How does an antibody hold a surface where charged and greasy side chains lie side by side? Covering nonpolar groups releases ordered water, but covering a charge is costly unless a polar partner replaces the water it loses. A site spanning the helices, strands and loops of a HicB-like antitoxin domain from Bacillota poses this problem.

Target sequence: MKTLSDYMKMNYRMEIVEDAEEGGFVVSFPELSGCLTCGDTKEKAIVNAIDAKRAWFEAALEAGMEINIPGAPSKDI

Starting antibody Fv, heavy and light variable domains: VH: QVQLVQSGAEVKKPGASVKVSCKASGYTFTSFFISWVRQAPGQGLEWMGWIKFGYDDTSYNQKLQGRVTMTTDTSTSTAYMELRSLRSDDTAVYYCARADDLLLGVLLYWGQGTLVTVSS VL: DIVMTQSPDSLAVSLGERATINCKSSQSLYHRLFGIIRLTWYQQKPGQPPKLLIYWASTRYSGVPDRFSGSGSGTDFTLTISSLQAEDVAVYYCQSQRFRGYTFGQGTKLEIK

Numbering runs sequentially along each chain, without a standard antibody scheme. Antibody residues are marked heavy or light, and all others belong to the target. Every structure and outcome here is computed, and none has been confirmed by experiment. Each design is made from, and compared with, the baseline, meaning the best so far, which is initially the starting antibody.

Does light L33N/R38Y make this a better or a worse binder?

Prediction: A worse binder. In the baseline's CDR-L1, light Leu33 rests against Val17, Asp19 and Val26 on the target's strands, and light Arg38 forms a salt bridge with Glu22. The variant cannot be placed reliably on the target. Losing either the nonpolar cover or the charge pair could be responsible.

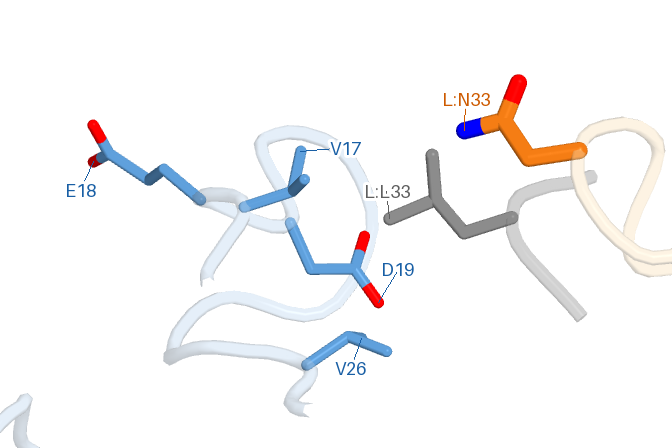
Light L33N is laid onto the baseline pose near Val17, Glu18, Asp19 and Val26, with the old side chain gray, the new one orange and target residues blue. Each close-up shows one of several predicted models, with close polar atoms joined by dashes; a bond that most other predictions lack is treated as absent in the text.

Is there any binding penalty from light F99I?

Prediction: Yes, a penalty. Light Phe99 in CDR-L3 lies against Glu22 and makes a backbone hydrogen bond to it. With isoleucine, the binding position becomes uncertain. A backbone bond needs no particular side chain, so the shape change may suit this version of the antibody poorly, though the contacts do not show why.

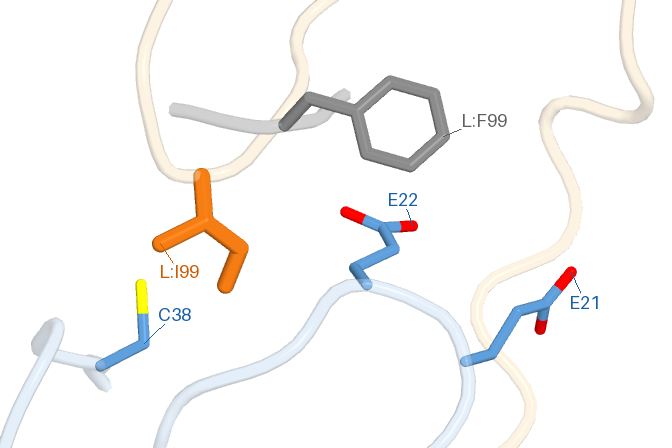
Light F99I is laid onto the baseline pose near Glu21, Glu22 and Cys38.

Assume light R38N is introduced. Is binding expected to drop?

Prediction: Yes, it drops, and no dependable pose emerges. This single change removes the salt bridge from light Arg38 to Glu22. Asparagine is short and neutral, so it probably offers neither the reach nor the charge that this acidic loop residue favors.

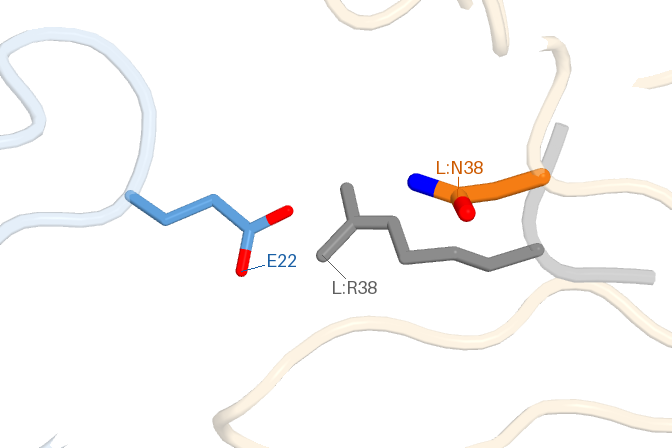
Light R38N is shown with Glu22.

Would light R98I improve the binder or weaken it?

Prediction: It weakens it. Light Arg98 in CDR-L3 pairs with both Glu21 and Glu22, and the isoleucine variant has no trustworthy placement. A nonpolar side chain cannot keep those salt bridges, although one substitution cannot tell us whether charge, shape or loop conformation is what matters.

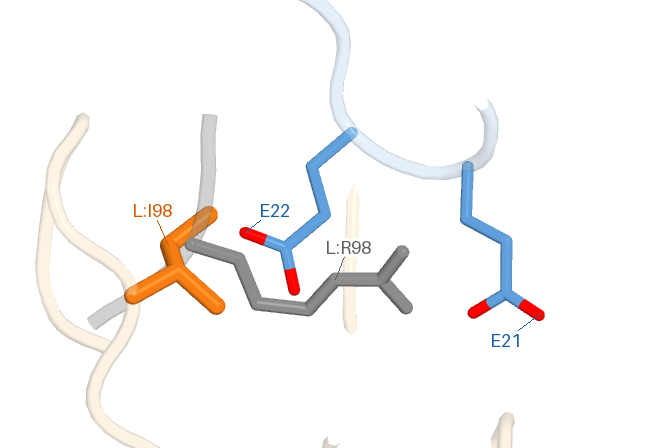
Light R98I is shown with Glu21 and Glu22.

Do heavy D101Y and light R32S/F34L together carry a binding penalty?

Prediction: None; they bring a gain and become the baseline. Heavy Asp101 in CDR-H3 has no steady contact, whereas tyrosine lies along Asn48, Asp51 and Ala52 on a target helix. Light position 32 has no lasting contact either way, and light Leu34 keeps Val26 but lets go of Leu36.

Elsewhere, heavy Thr30 gains Asp51 and Glu58, light Phe99 gains Cys38, and light Arg98 loses Glu21. Replacing a negative charge near Asp51 with a broad ring is a plausible benefit, but no change here is tested alone.

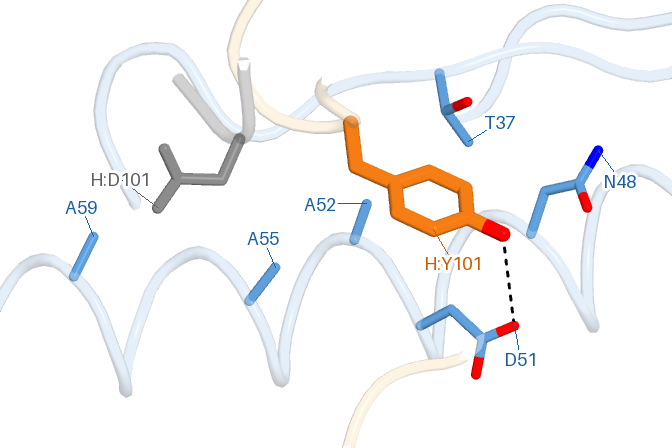
Heavy D101Y is shown with Thr37, Asn48, Asp51, Ala52, Ala55 and Ala59.

Suppose the next change is heavy K52L. Does modelled binding fall?

Prediction: Yes, sharply. Heavy Lys52 in CDR-H2 hydrogen-bonds to Asn48 and forms a salt bridge with Asp51. Leucine can do neither, and the complex no longer settles into a credible arrangement. The lysine's charged tip appears central to holding this polar stretch of helix.

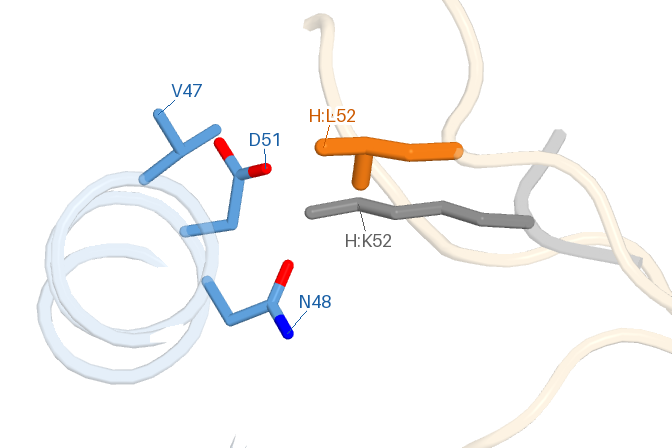
Heavy K52L is shown with Val47, Asn48 and Asp51.

Is the binder better or worse with light R98N?

Prediction: Much better, and this is the new baseline. Light Arg98 gives up its salt bridge with Glu22, which asparagine only grazes. Heavy Tyr101 extends to Ala55, while light Phe99 loses Gly39.

These contacts hardly explain so large a gain. The arginine is evidently dispensable in this background, perhaps because light Arg38 already supplies a charge partner for Glu22.

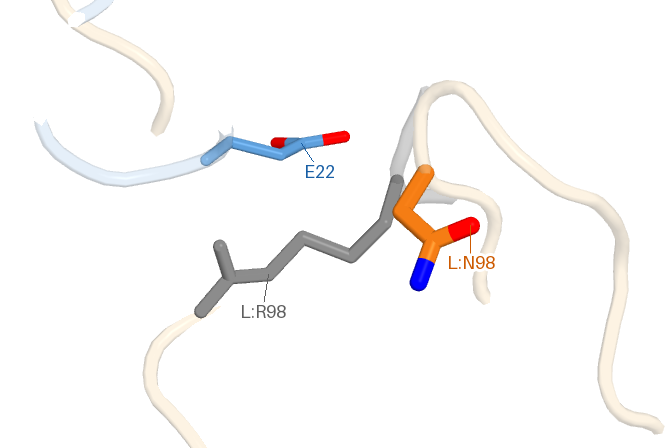
Light R98N is shown with Glu22.

Does heavy G105Y cost any binding?

Prediction: No, and it adds none, so the baseline stands. Heavy Gly105 in CDR-H3 has no steady contact. Tyrosine hydrogen-bonds to Thr37 and touches Cys38, but light Leu34 loses Leu36. The gain and loss may cancel: new contacts need not mean a better interface.

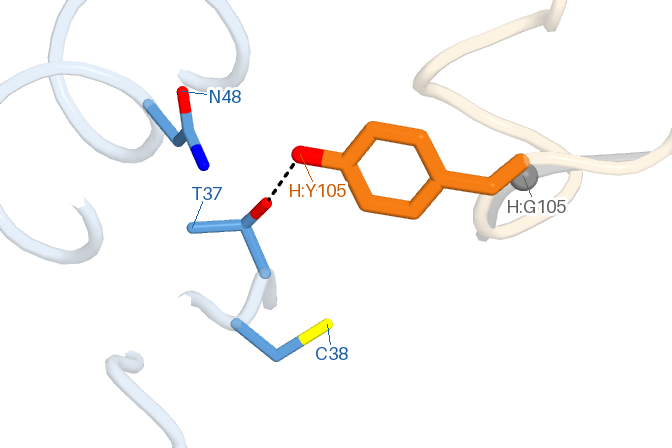
Heavy G105Y is shown with Thr37, Cys38 and Asn48.

If heavy F29S is introduced, should we expect binding to drop?

Prediction: No, it rises, and the change joins the baseline. Heavy Phe29 in CDR-H1 leans on Arg54, which serine scarcely reaches. Across the interface, light Asn98 settles against Glu22, and light Phe99 gains Asp40 while losing Cys38. The smaller residue may let the antibody seat differently, since the local contact does not account for the improvement.

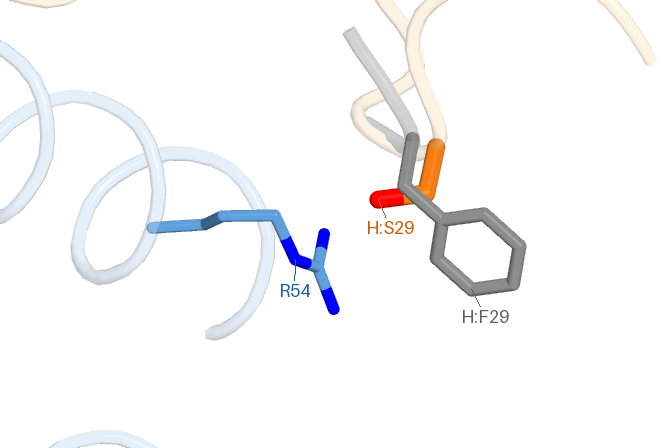
Heavy F29S is shown with Arg54.

Do heavy T30R and light N98I make a better binder or a worse one?

Prediction: Neither; it stays comparable, and the baseline is kept. Heavy Thr30 touches Asp51, while arginine also reaches Arg54 and Ala55 and pairs with Glu58. Light Ile98 meets Glu22, as asparagine does. Among other shifts, heavy Ser29 bonds to Glu58 and light Phe99 loses Gly23 and Asp40.

The changes may offset each other, or both may be neutral. Isoleucine at light 98, unfavorable in the starting antibody, is tolerated in this company.

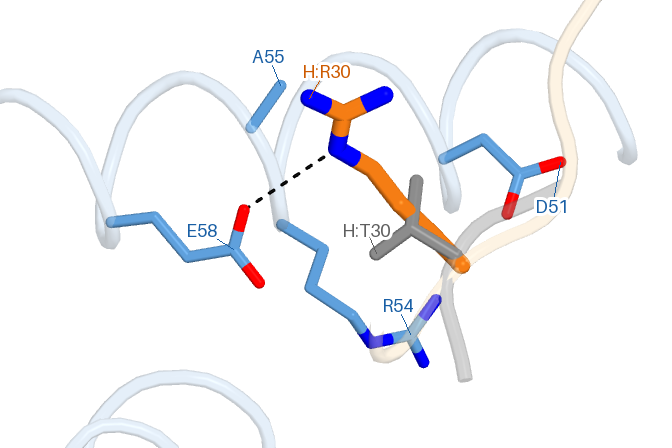
Heavy T30R is shown with Asp51, Arg54, Ala55 and Glu58.

Is there a binding penalty for heavy S31Y with light L33F/R38N?

Prediction: Yes, a large one, with no reliable docking. Heavy Ser31 only brushes Asp51, light Leu33 covers Val17, Asp19 and Val26, and light Arg38 pairs with Glu22. The new rings may crowd their surroundings, but light R38N is unfavorable alone in the starting antibody, so neither ring can be singled out.

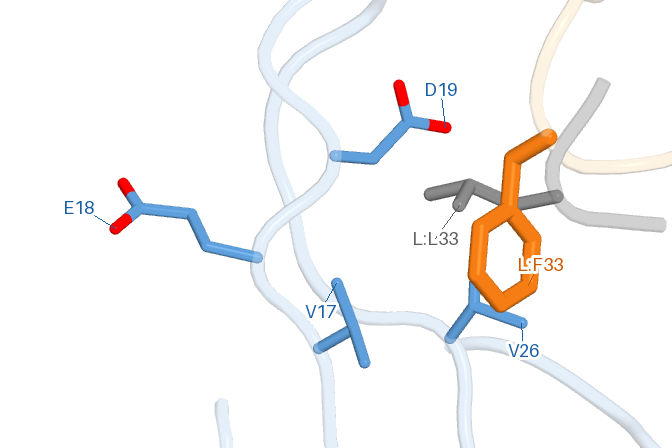
Light L33F is shown with Val17, Glu18, Asp19 and Val26.

Assume light L34D is introduced. Does computed binding weaken?

Prediction: Yes, greatly. In the current baseline, light Leu34 sits against Val26 and Leu36, and with aspartate the pose becomes uncertain. Pressing a carboxylate onto these nonpolar strand residues would strip away its water without supplying a partner, which likely explains the loss.

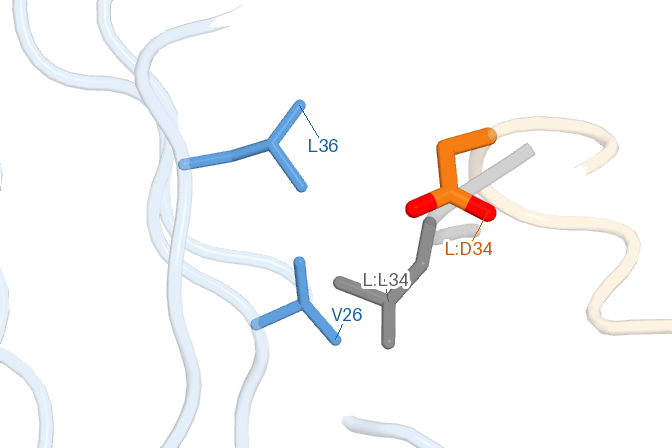
Light L34D is laid onto the baseline pose near Val26 and Leu36.

How does the binder fare with heavy Y101F/L102V and light L33V?

Prediction: Much worse. Heavy Phe101 keeps Asp51 and Ala52 but loses the tyrosine's contact with Ala55. In CDR-H3, heavy Leu102 reaches Trp56, whereas valine meets Ala55 instead. Light Val33 keeps Val17 and Val26 but loses Asp19. Each side chain gets smaller, suggesting a looser fit overall, though the blame cannot be divided among them.

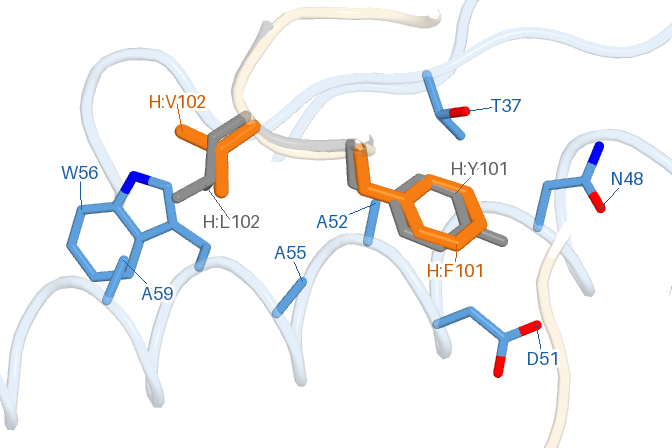
Heavy Y101F/L102V is shown with Thr37, Asn48, Asp51, Ala52, Ala55, Trp56 and Ala59.

Any binding penalty from heavy S31A?

Prediction: None, and no bonus either, so the baseline holds. Serine and alanine at this CDR-H1 position both make only glancing contact with Asp51. The serine hydroxyl seems to contribute little.

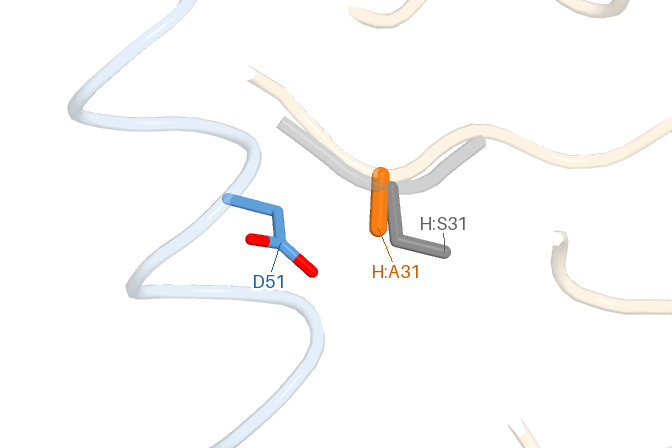
Heavy S31A is shown with Asp51.

With heavy L102I in place, is binding expected to decline?

Prediction: No, it stays level, and the leucine remains. Isoleucine preserves the contact with Trp56 and adds Ala59. The two side chains match in size and nonpolar character, and this helical patch apparently accepts either branching pattern.

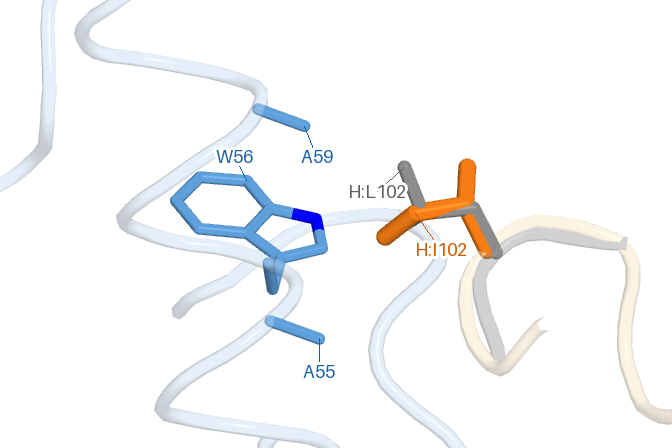
Heavy L102I is shown with Ala55, Trp56 and Ala59.

Do heavy Y55W and light R38H help or hinder binding?

Prediction: They hinder it. Either ring at heavy 55 in CDR-H2 rests on Val47. Light His38, however, has no steady contact where arginine pairs with Glu22, and light Phe99 loses its backbone bond to that glutamate. Histidine is shorter and mostly neutral, so a weaker hold on Glu22 fits the other substitutions at light 38, although the tryptophan may also contribute.

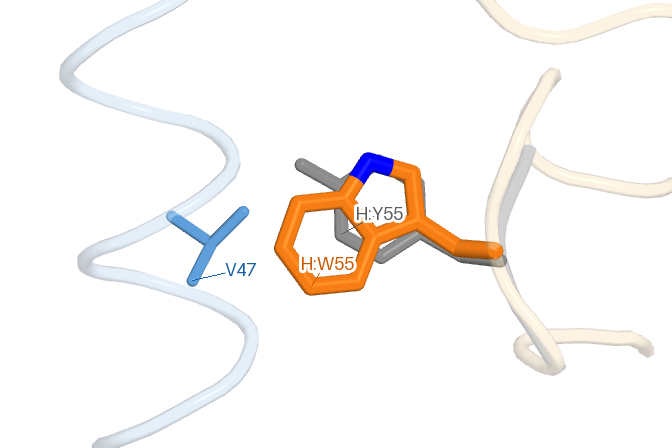
Heavy Y55W is shown with Val47.

Does light L34F/F99I incur a binding penalty?

Prediction: No, it brings a gain and becomes the baseline. Restored light Phe34 reaches Thr37 and Cys38 in addition to the leucine's Val26 and Leu36. Light Ile99 keeps the backbone bond to Glu22 and contact with Asp40, trading Gly23 for Gly24, Cys38 and Gly39.

Broader coverage of the strands may explain the gain, but neither change is isolated. The same pair of residues fares poorly when light F99I is made in the starting antibody, so its value appears to depend on the changes accumulated since.

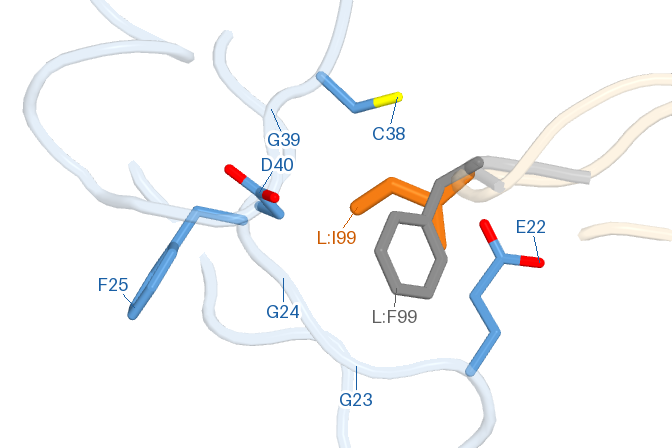
Light F99I is shown with Glu22, Gly23, Gly24, Phe25, Cys38, Gly39 and Asp40.

This last baseline is the best design overall, with a confidently modelled interface and predicted binding far better than at the start. It carries heavy F29S/D101Y and light R32S/R98N/F99I, with light 34 back at phenylalanine.

Final sequence: VH: QVQLVQSGAEVKKPGASVKVSCKASGYTSTSFFISWVRQAPGQGLEWMGWIKFGYDDTSYNQKLQGRVTMTTDTSTSTAYMELRSLRSDDTAVYYCARADYLLLGVLLYWGQGTLVTVSS VL: DIVMTQSPDSLAVSLGERATINCKSSQSLYHSLFGIIRLTWYQQKPGQPPKLLIYWASTRYSGVPDRFSGSGSGTDFTLTISSLQAEDVAVYYCQSQNIRGYTFGQGTKLEIK

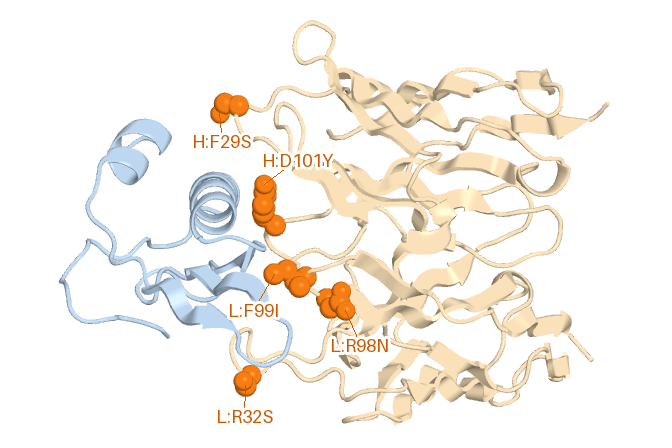
The final complex is shown with the target pale blue, the binder pale orange and side chains that differ from the start as orange spheres.

What, then, does this target want? The predictions favor long, positive side chains at particular places: heavy Lys52 for Asn48 and Asp51, and light Arg38 for Glu22. Between these anchors they favor nonpolar coverage. On the strands, light Leu33 and Phe34 cover Val17, Val26 and Leu36, while light Ile99, in the final background, spans Gly24 and Cys38 and keeps a backbone bond to Glu22. On the helical side, heavy Tyr101 lies over Asp51, Ala52 and Ala55, and leucine or isoleucine at heavy 102 meets Trp56. Serine at heavy 29 and asparagine at light 98 are preferred to their larger originals, and heavy 31 accepts serine or alanine.

The predictions argue against neutralizing either anchor, placing an acid at light 34, or shrinking heavy 101, heavy 102 and light 33 together. They also give no automatic reward for an extra salt bridge or hydrogen bond, so each change needs judging in the antibody that will carry it.